The target is the restriction endonuclease type IV Mrr domain-containing protein of Candidatus Prometheoarchaeum syntrophicum.

Target sequence: MDVQKKMENELSLTELTKKFFSRKYEYIIPENPIKGRSGQKWKFNAFVMYENQKYGVFIREWNRSIGVNQIRQLEKACRDTKCAGGIIVGDTFSCNAEIFGENLGIQVVERSTLVQKMQNGI

Starting minibinder: NPEEAADGNITEEQLDRVASLMREFKESLKAGKLAAAEELDAFFEAHPSRITRIMQRNYERALEAFLQ

This is the structural model for those sequences.
């Protein structure tokens, strides 16, 4: 087993996400919550810059399923802060999370997808 | 605005249900069939909001393309 690939399988979601996206994109970790147009402050884990567009990132290191309400919150935060879309990263999502996110411009990303893509050089 | 405020009236369970119906609908189209359309129509009539309007628009576009 490749030691680097074994280490990637053991990274926290936060470190894995940073490692994955930093390879090809500018990955910005804000120090403070972001004030949106509504006046509400939003705590993004990061932003990914893709094709001159900003994508808001939520990372949920939860032991339970991530449901559609988290996707709703990320969509609202992205719209309020003028992001082009969003990315939510977790270990386990409810069965309808992906299709719901797709409809709202939110990409649902599991740990296993990140690990697989990094192992395949993607 | 009133549609944005209405988003708060939709529970997580209701969002999960409409997402499940959309998944069933989308999968049925891949099989050359039409499923869940009546349930989706009823849901969107019962729960108007900014989020459900976005989903409804996507649904209607896909339905129209399928019926062509």
């Amino acid at each position: 087993m490749d030691v680097q690939k074994k280490m990637e399988n053991e990274l926290s979601l936060t470190e894995l996400t940073k490692k994955f996206f930093s390879r090809k994109y500018e990955y910005i970790i804000p120090e403070n919550p972001i004030k949106g147009r509504s006046g509400q402050k939003w705590k993004f884990n990061a932003f990914v810059m893709y094709e001159n567009q900003k994508y808001g990132v939520f990372i949920r290191e939860w032991n339970r399923s991530i449901g559609v309400n988290q996707i709703r919150q990320l969509e609202k935060a992205c719209r309020d802060t003028k992001c082009a879309g969003g990315i939510i990263v977790g270990d386990t999502f409810s069965c309808n999370a992906e299709i719901f996110g797709e409809n709202l411009g939110i990409q649902v990303v599991e740990r296993s997808t990140l690990v697989q893509k990094m192992q395949n050089g993607i | 605005n009133p549609e944005e405020a209405a988003d708060g009236n939709i529970t997580e369970e209701q969002l999960d249900r409409v997402a499940s119906l959309m998944r069933e609908f989308k999968e049925s189209l891949k099989a050359g069939k039409l499923a869940a359309a009546e349930e989706l129509d009823a849901f969107f009539e019962a729960h108007p909001s900014r989020i459900t309007r976005i989903m409804q628009r996507n649904y209607e576009r896909a339905l129209e393309a399928f019926l062509q």

None of these binders has been made or tested, so every structure and every effect on binding is a prediction.

What does E45A+M55F do to the starting binder? E45 has no steady target contact, while M55, in helix 4, rests against target F100 and N103. The result is a large predicted gain, and this design becomes the baseline. F55 keeps both partners and reaches L104, and binder N58 adds a hydrogen bond to the backbone of N103, though binder I51 leaves R72. The ring probably fills this largely hydrophobic patch better, but E45A may contribute too.

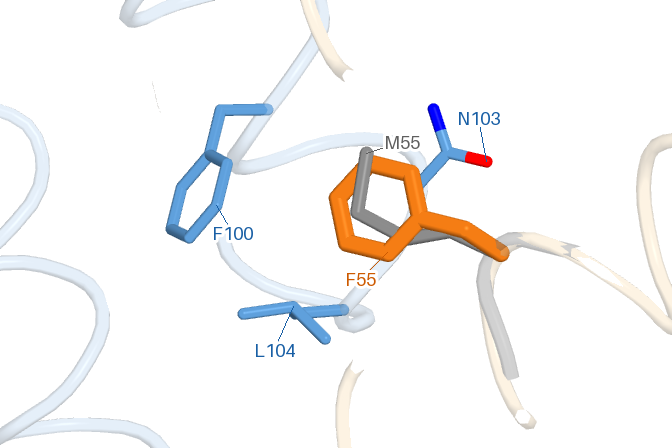
M55F is shown beside F100, N103 and L104, with the old side chain gray, the new one orange and target residues blue. Here and below, any dashes link polar atoms that lie close in one sampled model; the text goes by what most predictions agree on, which may be fewer bonds.

How does E4P+L15F+K26R fare? E4 and K26 form salt bridges with target R79 and E102, and L15, in helix 2, lies against R72 and F100. Predicted affinity is far lower, and the baseline stays. The model cannot place this binder reliably, so the cause is uncertain: proline removes a charge and can disturb helix 1, while a rigid ring may crowd position 15.

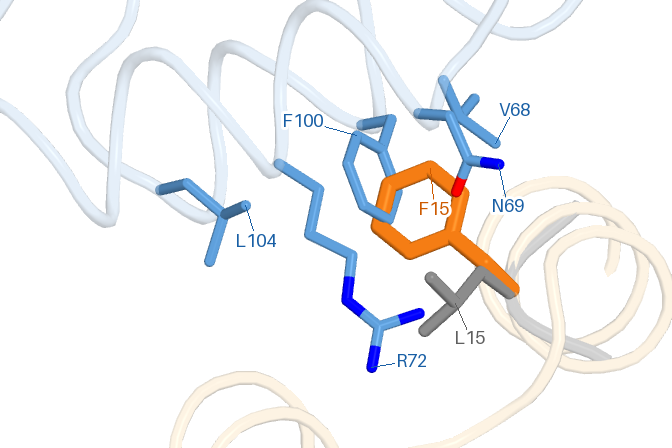
L15F is laid onto the earlier pose, near target V68, N69, R72, F100 and L104.

What about A5E+L15M+S49G? Of the old residues, only L15 steadily touches the target, at R72 and F100. Predicted affinity is higher, and all three substitutions enter the baseline. M15 extends its contacts to V68 and N69, while E5 and G49 stay clear. Elsewhere, binder D16 and I51 gain packing, and D7 and I54 lose contacts. Flexible methionine plausibly follows this surface better, though its effect is not isolated.

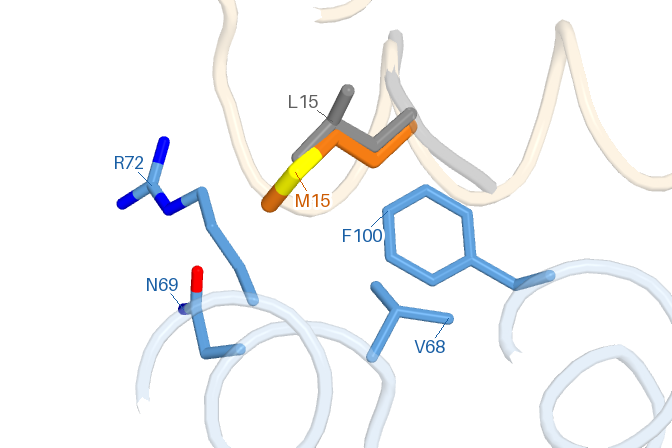
L15M sits among target V68, N69, R72 and F100.

Does H47Y matter? H47 lies in a binder loop, without steady target contact. Predicted affinity is essentially unchanged, so the baseline keeps histidine. Tyrosine finds no partner either, which likely explains the indifference.

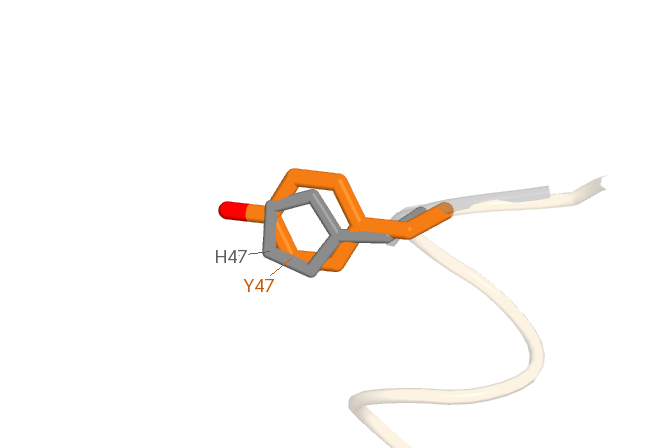
H47Y is shown with no target residue close enough to draw.

What follows from K33E+F55L? Loop residue K33 has no steady partner, whereas F55 covers target F100, N103 and L104. By the model, this design is much less likely to bind, and it is set aside. L55 retains only N103, and E33 makes no lasting contact. Leucine seems too short to replace the ring, although the charge reversal at 33 could also matter.

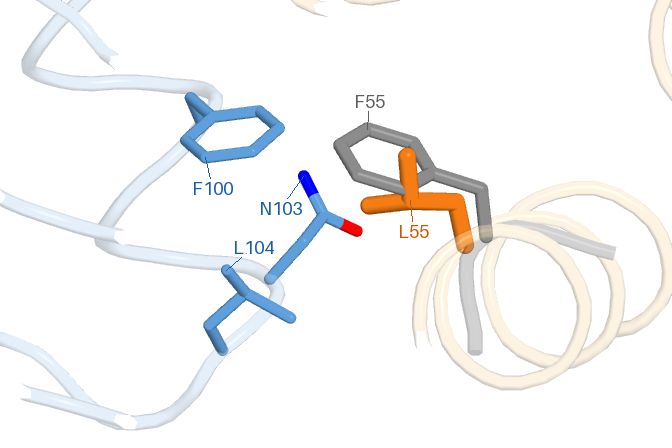
F55L faces target F100, N103 and L104.

Next, what happens with E4G+E12F+N58H? In the baseline, E4 leans on target K76, E12 touches V68 and hydrogen-bonds to N69, and N58 bonds to the side chain and backbone of N103. A large predicted loss leaves the baseline in place. The binder adopts a different pose, with F12 against target residues including F21, Y25 and Y50, and neither G4 nor H58 engaged. Losing the polar anchors may free the new ring to settle on another hydrophobic patch.

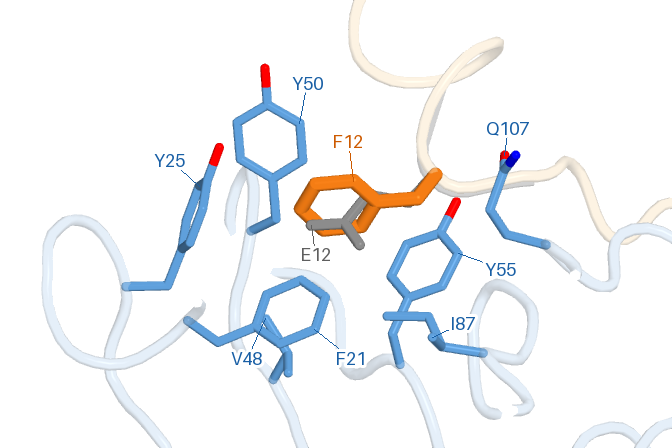
E12F is shown near target F21, Y25, Y50 and Y55, with the old binder laid onto the new pose.

Where does D7E+M15K+A19G lead? D7 only grazes target R72, M15 spans V68, N69, R72 and F100, and A19 nestles against N96 and F100. Predicted affinity falls sharply, and nothing is carried forward. No dependable pose emerges. Lysine would put a positive charge in a greasy site beside R72, and glycine would remove a methyl group and weaken helix 2, so either could be responsible.

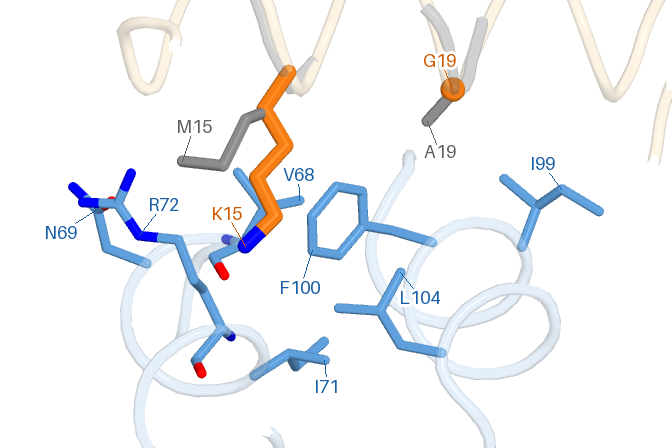
M15K and A19G are laid onto the earlier pose, near target V68, N69, R72 and F100.

And E12D+R23Y, both in helix 2? E12 contacts target V68 and hydrogen-bonds to N69, while R23 bonds to N96 and the backbone of C95. The predicted loss is large, so the baseline holds. D12 hardly reaches its partners, Y23 trades the hydrogen bonds for packing on I99, and binder M15 slips off N69. Aspartate keeps the charge but apparently lacks the reach, and the loss of arginine's bonds may add to the cost.

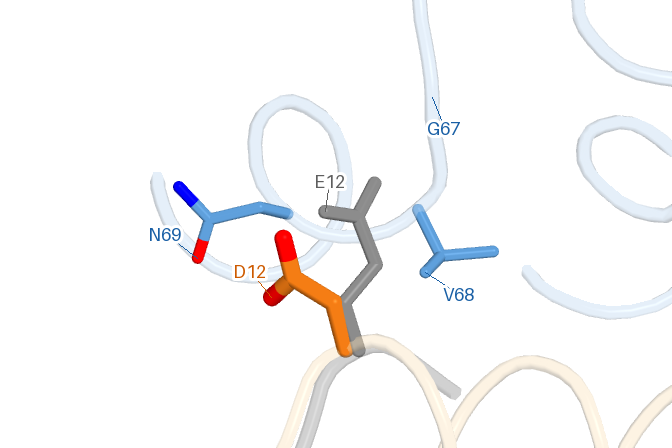
E12D appears beside target G67, V68 and N69.

What is the effect of E12L+R50Q? E12 holds target V68 and N69, and R50, in helix 4, forms a salt bridge with E75 while lying against the like-charged R79. Predicted affinity is much lower, and both substitutions are dropped. L12 touches N69 but cannot hydrogen-bond to it, and Q50 bonds to R79 but gives up the E75 bridge. New contacts elsewhere, including a salt bridge from binder D7 to R72, apparently fail to compensate.

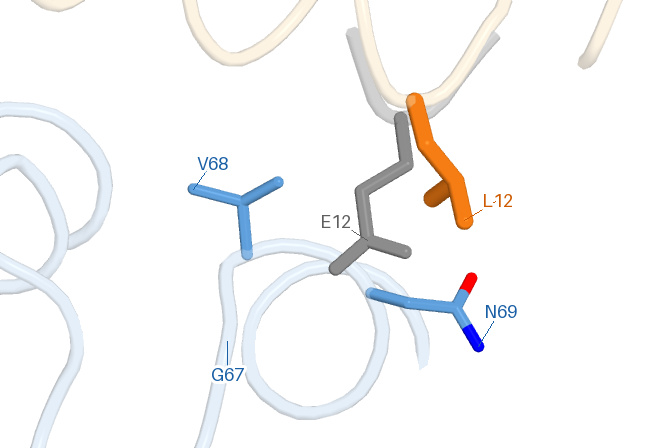
E12L is drawn with target G67, V68 and N69.

How does the model respond to A19I+M22Y+N58L? A19 sits against target N96 and F100, M22 brushes I99 and N103, and N58 hydrogen-bonds to N103. It finds this design far less likely to bind, and the baseline remains. Without a trustworthy pose, we can only suggest that the bulkier helix 2 residues crowd the interface, or that leucine's inability to bond with N103 is costly.

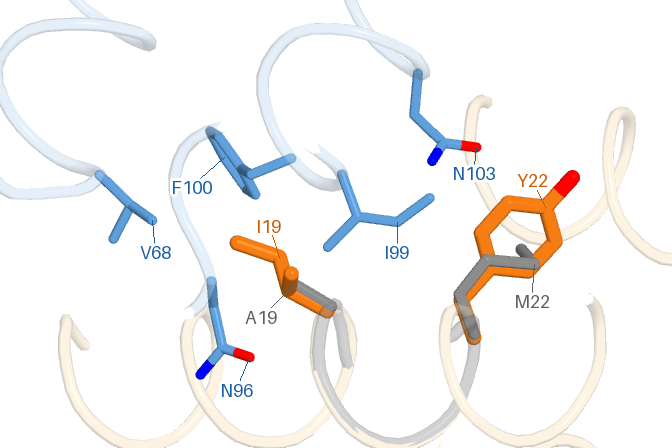
A19I and M22Y are laid onto the earlier pose, near target N96, I99, F100 and N103.

What comes of D16E+E24R+T52F? D16, in helix 2, touches target V68 and hydrogen-bonds to N96, while E24 and T52 have no steady partners there. A predicted gain makes this the new baseline. E16 keeps V68 and a bond to N96, though not the backbone bond, and R24 and F52 remain unengaged. Binder D7 regains its backbone bond to R72 and I54 returns to L104, as I51 leaves F100. These mixed shifts do not single out a cause.

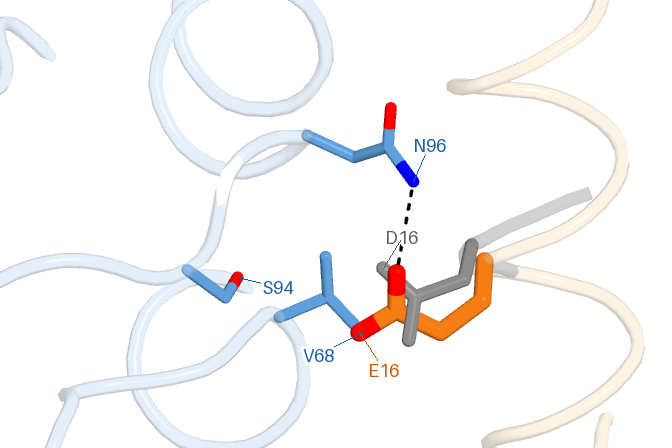
D16E lies near target V68, S94 and N96.

What does E16M+F55M+N58S bring? E16 touches target V68 and bonds to N96, F55 covers F100, N103 and L104, and N58 bonds to N103. It brings a large predicted loss and is discarded. The binder's placement becomes uncertain, perhaps because hydrogen bonds from both contacting helices are put at risk just as the ring is removed.

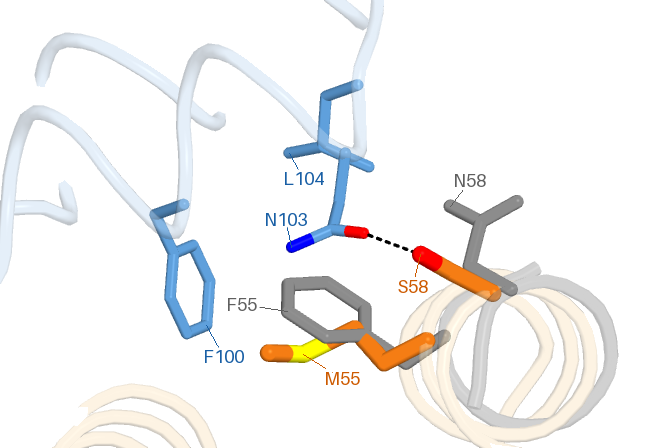
F55M and N58S are shown with target F100, N103 and L104.

How about A46E+F55M+Q56E? A46 and Q56 lack steady target contacts, while F55 lies on F100, N103 and L104. Predicted affinity is far lower, leaving the baseline unchanged. M55 loses L104, and neither glutamate finds a partner. This fits a preference for the ring at 55, although the added negative charge may share responsibility.

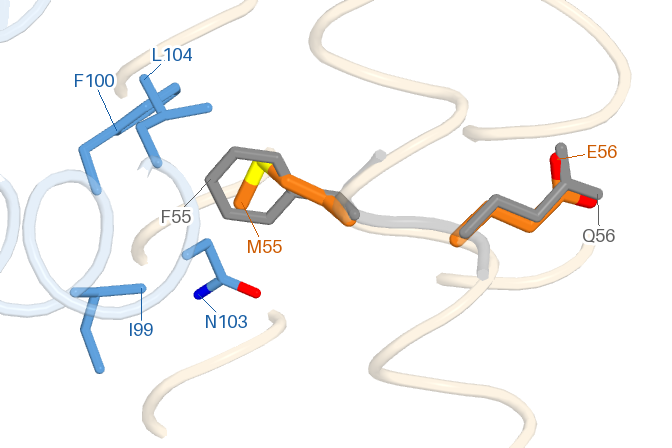
F55M and Q56E are shown with target I99, F100, N103 and L104.

What happens along helix 2 with A19L+R23Y+K26L? A19 meets target N96 and F100, R23 hydrogen-bonds to N96, and K26 rests on I99. The design is much less likely to bind, by the model, and is not kept. No reliable pose is found. Leucine may overfill the space at 19, and the other substitutions strip charge from a partly polar interface.

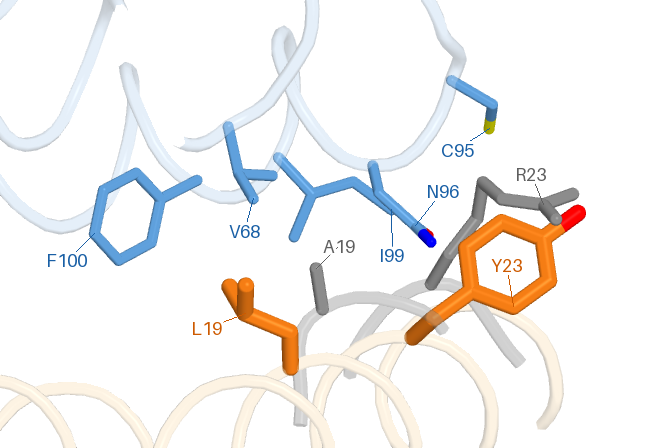
A19L and R23Y appear near target C95, N96, I99 and F100.

Does N9L make a difference? N9, in helix 1, has no steady target contact. Predicted affinity is higher, and L9 joins the baseline. Leucine makes no steady contact either, but binder D7 gains a salt bridge with target R72, while binder R50 comes close to that same positive charge. The benefit therefore looks indirect, perhaps through the positioning of helix 1.

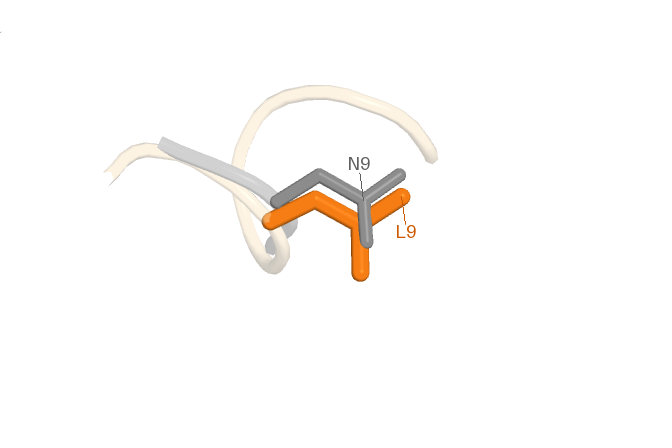
N9L is shown with no target residue near enough to draw.

What results from E12H+K26H+I51W? E12 hydrogen-bonds to target N69, K26 touches I99 and forms a salt bridge with E102, and I51 fits against R72 and L104. The predicted loss is large, and the baseline stands. The model settles on no convincing pose. The histidines may be unable to reproduce the polar contacts, and tryptophan may be too bulky.

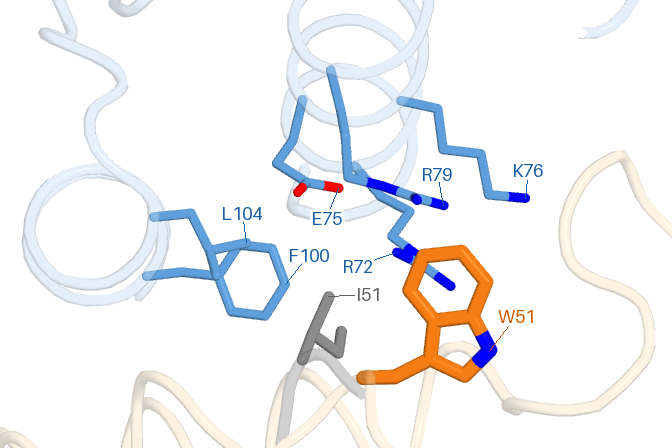
I51W is laid onto the earlier pose, near target R72, E75, F100 and L104.

The best design overall carries A5E+N9L+L15M+D16E+E24R+E45A+S49G+T52F+M55F, with a confidently modelled interface and far higher predicted affinity than the start.

Its sequence: NPEEEADGLITEEQMERVASLMRRFKESLKAGKLAAAEELDAFFAAHPGRIFRIFQRNYERALEAFLQ

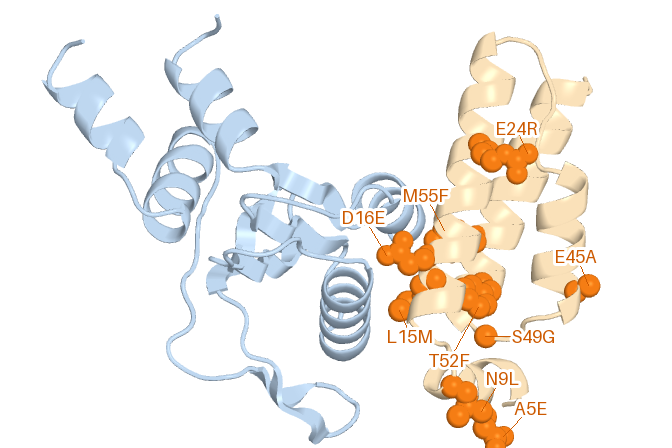
The final complex shows the target in pale blue, the binder in pale orange and side chains that differ from the start as orange spheres.

So what does this target want? The predictions favor a snug hydrophobic center from binder helices 2 and 4: flexible M15 across target V68, N69, R72 and F100, small A19 against N96 and F100, aliphatic I51 and I54 on L104, and aromatic F55 over F100, N103 and L104.

Around it, they favor polar side chains with enough reach. Binder E12, E16, R23 and N58 hydrogen-bond to target N69, N96, the C95 backbone and N103, respectively. Binder E4, D7, K26 and R50 form salt bridges with target R79, R72, E102 and E75. Leucine at 9 helps without steadily touching the target.

The predictions argue against replacing E12, A19 or N58, giving up the ring at 55, and putting a ring or a charge at 15. Those warnings all come from combined substitutions, so the cost of each alone remains uncertain.